Designing a minibinder against TehB

The surface of the bacterial tellurite resistance protein TehB that this binder covers is mostly loops, with a short helix and parts of strands alongside. It mixes prolines and aromatic rings with charged side chains. All structures and binding effects here are computed, not measured in a laboratory.

The target sequence: MHRVTLPDGLVEGRTTPWFTSDTVPSRLLNDHSTTCWAALRVAAGTVHFTESEGESPRNLVVSAGGDLIIVPHVKHSVSFSDDVEFAITMYVTPGNDTSLDQPAFADD

The starting minibinder, 82 residues long: SNNASQRPYSAYEILEYIMMVIGDISEEFIKELEELIEKGNPYDKELRKKVFEEAIKYAEKKGDKEGAEMLRKMMRREIYGQ

Here is the predicted structure of the unmutated complex.
Amino acid sequence: MHRVTLPDGLVEGRTTPWFTSDTVPSRLLNDHSTTCWAALRVAAGTVHFTESEGESPRNLVVSAGGDLIIVPHVKHSVSFSDDVEFAITMYVTPGNDTSLDQPAFADD
Amino acid sequence: SNNASQRPYSAYEILEYIMMVIGDISEEFIKELEELIEKGNPYDKELRKKVFEEAIKYAEKKGDKEGAEMLRKMMRREIYGQ
């Protein structure tokens, strides 16, 4: 079973603005991880998502209308087409959906 | 095509973007911006501009030149239509 799905009991937390190729934060281009579950949703173009660790690292290509699930604490990087538009929604336990002490993304 | 990304970003969405761009951003600064936004209209152009400007100053003060430039690029797009 290679499909990754969100665990039960999570709620939508913060959502990024839609990114374009010129506005994607540089930390997403480098190998990084999140502290929470997240969904990357593609509105235009193509996102290439590469995990660099884990028991079975994923390599995904997601086009407009598609999405992928990001697993917490699993290092990954993204690249994309010039016409990309995508956003990321964090998923958290109830009670953590609006009150975070630190960013949802971890630096390496 | 349907370009969901073309709607105006609220000041809260701008704050989320700022938190993704500036690593190790202080909780005090985030709280100051949240309070500023809460007292105004989150779709007001001058408020959205001020949120960007404060974050750019913060990034420059930290020496985060890359973060500051990314925020300027986003501000030009969101506020000045560039």

The binder lays its first helix across this surface, flanked by its N-terminal loop and helices 2 and 4. Each round makes paired substitutions in the parent sequence, the best binder so far, and is compared with it.

Would ordering N3D and Y9D give me a better binder? Prediction: no, a worse one, with no reliable pose. In the N-terminal loop, N3 only grazes target E85, but Y9 lies against target P17 and W18 and hydrogen bonds to the W18 backbone. A small, charged aspartate is probably a poor replacement for that ring.

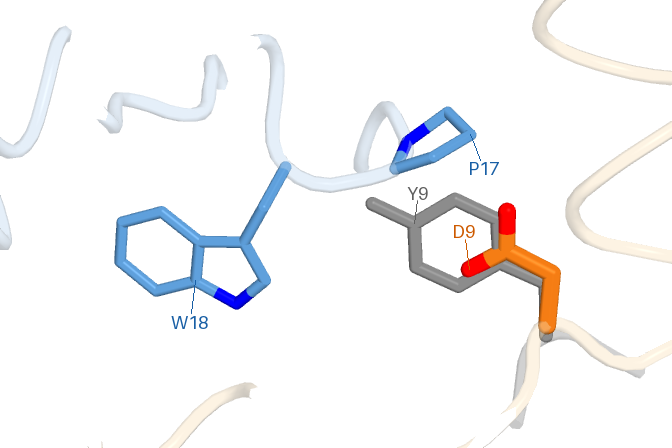
Y9D overlaid on the parent pose near target P17 and W18, with the old side chain gray, the new one orange and target residues blue. These views use one predicted model apiece and draw its polar contacts as dashes; the discussion ignores those that don't recur across predictions.

What is the verdict on E34Q and M70E: help, hindrance or neither? Prediction: a large help, and this becomes the parent sequence. On helix 2, Q34 gives up a salt bridge to target R14. On helix 4, E70 trades methionine's contact with target T23 for contact with P25 and hydrogen bonds to S26, including its backbone. Carboxylates suit such donors, but either substitution could be responsible.

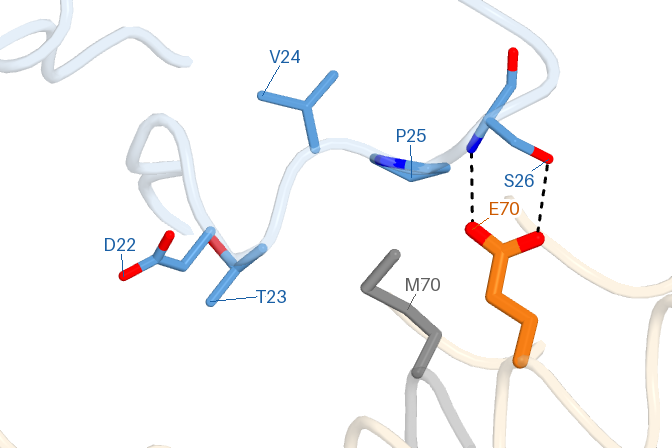
M70E beside target T23, P25 and S26.

Do M19E and M20F make this binder better or worse? Prediction: worse. On helix 1, E19 gains a salt bridge to target R14, and F20 reaches more of the hydrophobic patch around target F19, L28 and F105. However, the pose shifts and position 20 loses its backbone hydrogen bond to target R27, so the rigid ring may fit less comfortably.

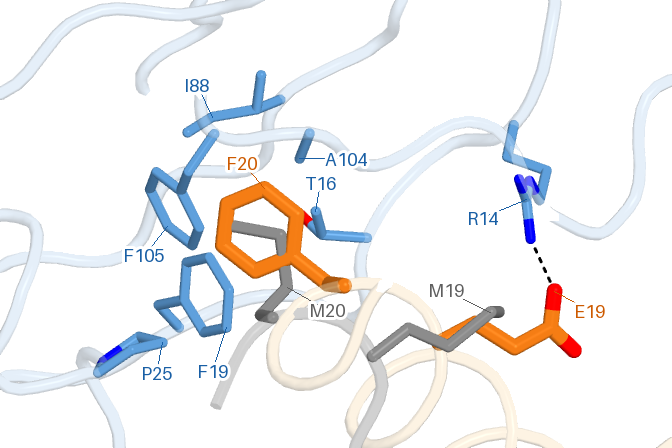
M19E and M20F near target R14, F19 and F105.

Would M20E and V21W give me a better binder? Prediction: no, a far worse one, without a dependable pose. Glutamate puts a charge where M20 meets the hydrophobic patch, and tryptophan adds bulk where V21 just brushes target P25 and R27. Either could be disruptive.

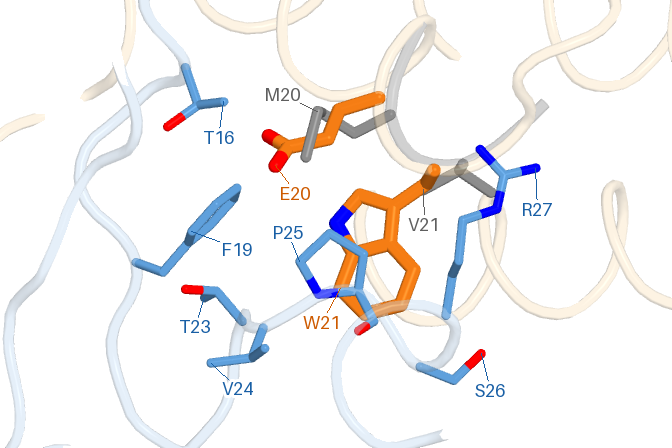
M20E and V21W overlaid on the parent pose near target F19, P25 and R27.

Are E13W and E27Y a help or a hindrance? Prediction: a hindrance. W13 on helix 1 keeps target P17 and adds T23, while Y27 on helix 2 removes a like-charge pairing with target D101 and meets L100. Both look sensible, but the binder's S5 and Y9 lose hydrogen bonds to the target, which may outweigh the gains.

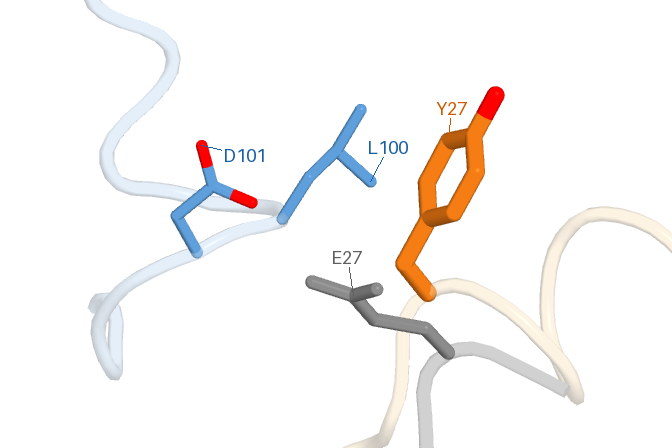
E27Y beside target L100 and D101.

Is the binder better or worse with Q6L and E13T? Prediction: far worse. In the loop, L6 loses glutamine's faint contact with target T20, while T13 still touches target P17. The binder's S5 also loses its hydrogen bond to target E85, but these small changes hardly explain such a drop.

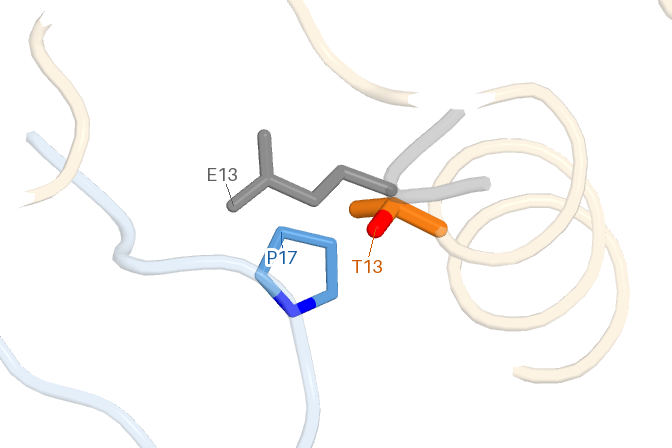
E13T next to target P17.

Would ordering I30M and R77N improve on what I have? Prediction: no, the binder is far worse and has no credible pose. I30 on helix 2 rests against target L100, and R77 on helix 4 forms a salt bridge with target D22. Short, neutral asparagine cannot replace that bridge, a plausible cause.

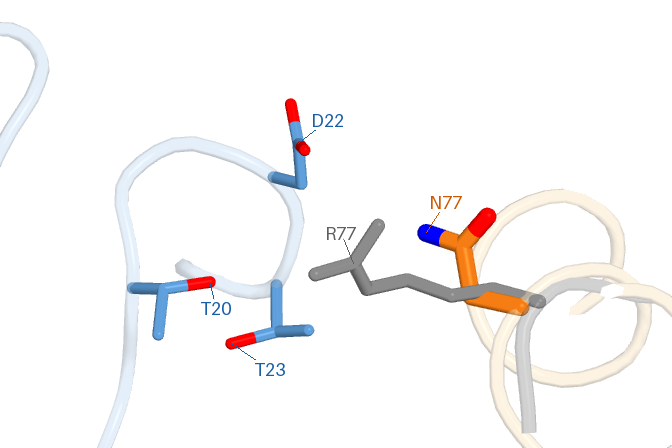
R77N near target T20, D22 and T23.

What is the verdict on Y9W and R72K? Prediction: a help, and both enter the parent sequence. W9 gives up the hydrogen bond to the target W18 backbone but spreads its larger ring over target P17, F19 and T23. Position 72 on helix 4 makes no lasting contact either way, so tryptophan is the likelier contributor.

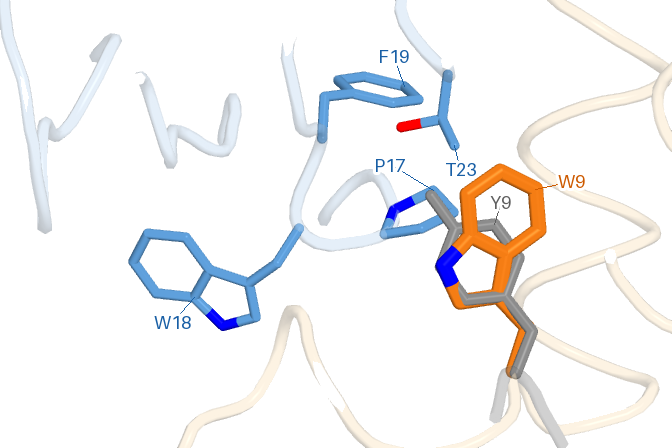
Y9W among target P17, W18, F19 and T23.

Do A4S and E16R leave the binder better or worse? Prediction: worse. In the loop, S4 loses alanine's contact with target W18. On helix 1, R16 still touches target R14, but a salt bridge becomes a meeting of positive charges, which is probably unfavorable.

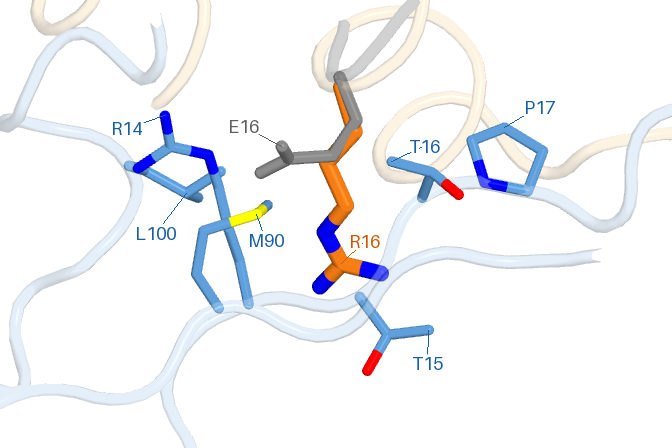
E16R near target R14, T15 and T16.

Would Y17R and E70D give me a better binder? Prediction: no, a far worse one, with no trustworthy pose. Y17 on helix 1 sits against target F19 and P25, a nonpolar setting that seems ill suited to arginine. The shorter D70 may also fall short of target S26.

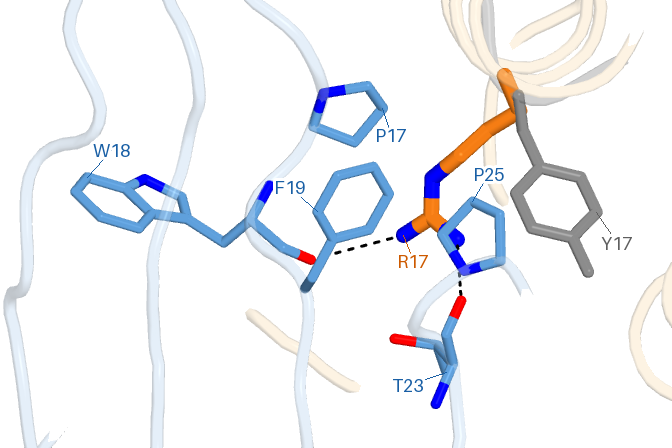
Y17R among target P17, F19 and P25.

Do Q34F and E70F help or hinder? Prediction: they hinder. F34 touches target L100 just as glutamine does in the parent. F70 cannot hydrogen bond to target S26 and only skims T23, so the rings appear to offer little in return.

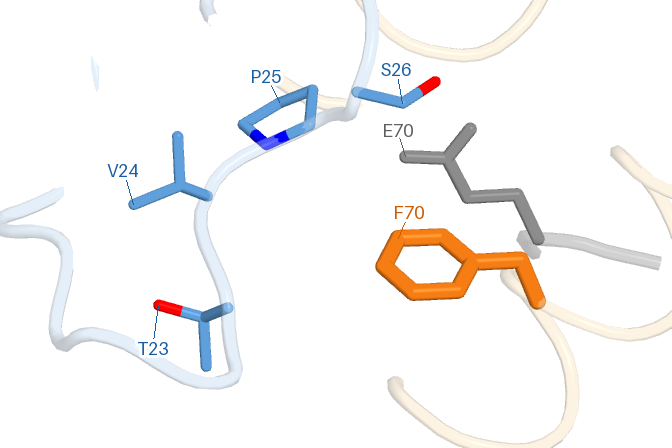
E70F near target T23, P25 and S26.

Do Y17K and K31R make a better or a worse binder? Prediction: far worse, again without a reliable pose. K31 on helix 2 has no stable target contact to lose. Suspicion therefore falls on position 17, where a positive charge again replaces the ring against target F19 and P25.

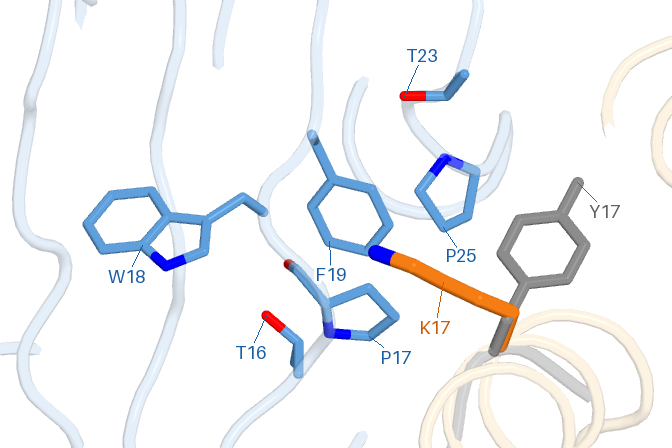
Y17K overlaid on the parent pose near target F19 and P25.

Would I get a better binder by ordering I25L and Q34L? Prediction: no, a worse one. Position 25, in the loop after helix 1, stays clear of the target, and L34 keeps the contact with target L100. The contacts do not explain this result.

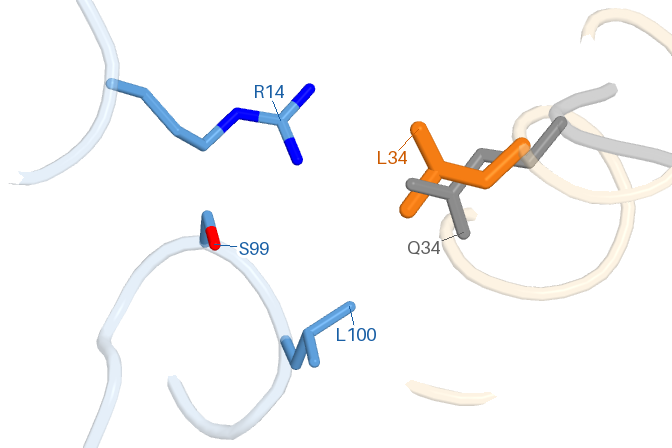
Q34L near target R14, S99 and L100.

What is the verdict on Q34M and R77N? Prediction: a large hindrance. The pose shifts, M34 leaves target L100, and N77 loses both the salt bridge to target D22 and contact with T23. R77N has now fared badly with different partners, which suggests that the arginine helps anchor helix 4.

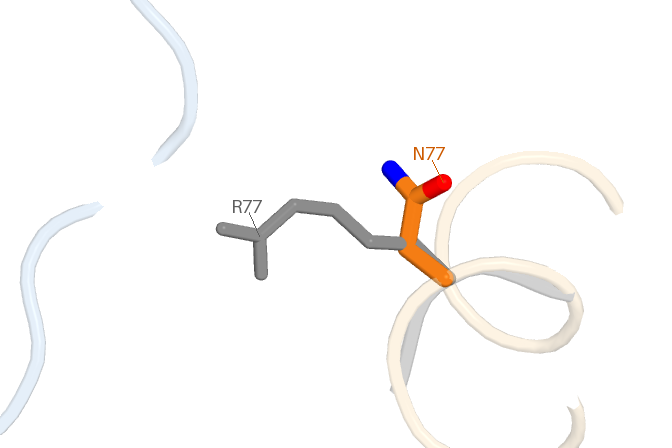
R77N, with the parent binder overlaid on the new pose.

Is the binder better or worse with G23P and M74A? Prediction: worse. In the loop after helix 1, P23 grazes target R27 as glycine does, though proline restricts the backbone. On helix 4, A74 loses methionine's contact with target T23, probably because it is too short.

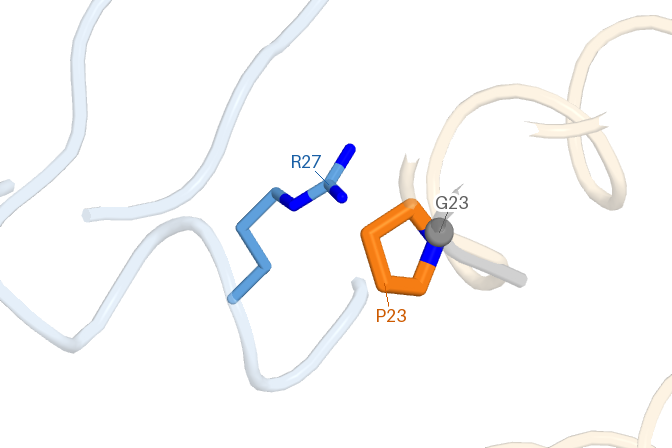
G23P beside target R27.

Would I22V and E70M give me a better binder? Prediction: no, a far worse one. At the end of helix 1, V22 loses a light contact with target R27. M70 gives up hydrogen bonding to target S26 and only brushes D22, while the binder's W9 leaves target F19. Which loss matters most is unclear.

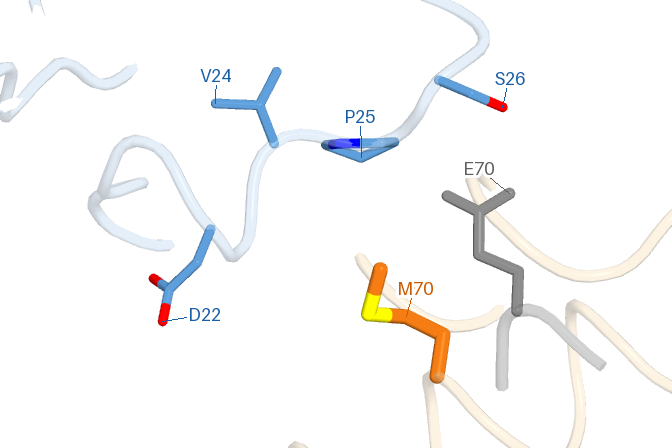
E70M near target D22, P25 and S26.

Are M19K and E70M a help or a hindrance? Prediction: a help, giving a new parent sequence. Where M19 only grazes target R14 and R27, K19 hydrogen bonds to the backbone of target S99 and D101 and lies against Q102. Its amine suits backbone carbonyls, and may compensate as M70 trades target S26 for T23. The previous round shares E70M, so its partner seems to decide the outcome.

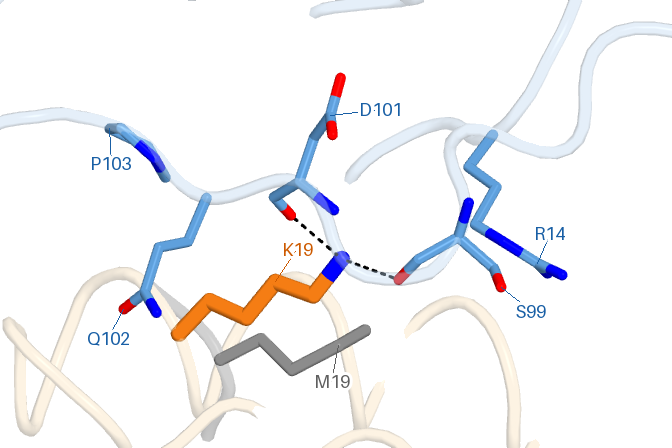
M19K near target S99, D101 and Q102.

Do E16Q and I22D make the binder better or worse? Prediction: far worse, with no convincing pose. Q16 removes a negative charge beside target R14. I22 now hydrogen bonds to target R27 through its backbone, and aspartate, a poor helix former, may unsettle that geometry.

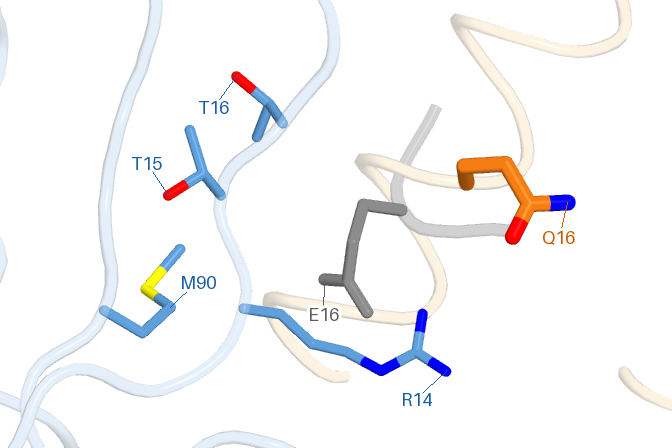
E16Q near target R14, T15 and T16.

Would ordering W9A and Y17F give me a better binder? Prediction: no, a far worse one, in a different pose. A9 loses target P17. F17 lacks the hydroxyl suited to hydrogen bonding with the target T23 backbone, and leaves F19 and P25 while touching P17 and M90. Either change could displace the binder.

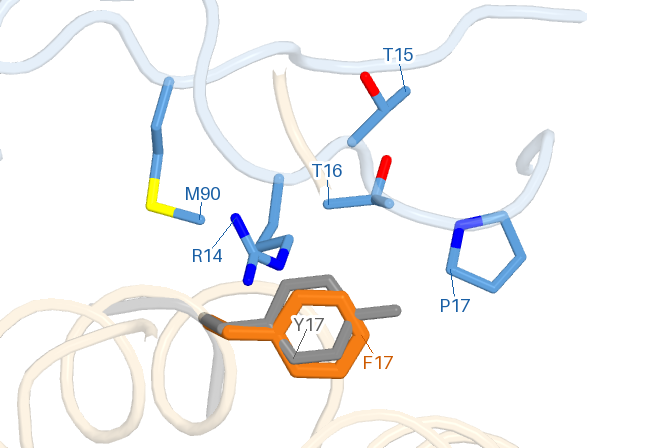
Y17F near target P17 and M90, with the parent binder overlaid on the new pose.

The best design overall comes from the M19K and E70M round. It carries Y9W, M19K, E34Q and R72K, with methionine restored at position 70. It is predicted to bind far better than the start, and its modelled interface is confident.

The final sequence: SNNASQRPWSAYEILEYIKMVIGDISEEFIKELQELIEKGNPYDKELRKKVFEEAIKYAEKKGDKEGAEMLKKMMRREIYGQ

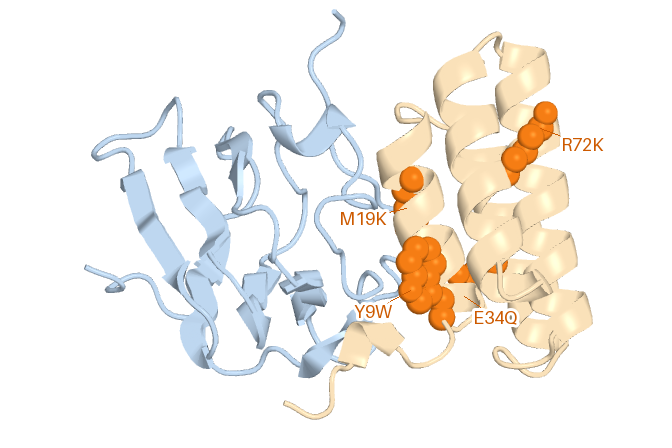
The final complex, with the target pale blue, the binder pale orange and side chains that differ from the start as orange spheres.

Because substitutions come in pairs, lessons about single positions are inferences. At the center, the predictions favor a large aromatic at binder position 9 against target P17, tyrosine at 17 against target F19 and P25, and flexible methionine at 20 against target L28 and F105.

Around that core, they favor glutamate at 16 near target R14, lysine at 19 reaching the target backbone at S99 and D101, and arginine at 77 paired with target D22. They also favor keeping isoleucine at 22, glutamine at 34 and methionine at 74, while position 70 accepts glutamate or methionine depending on context. They argue against charges at 9, 17 or 20, shortening the side chains at 74 or 77, and adding bulk simply to gain contacts.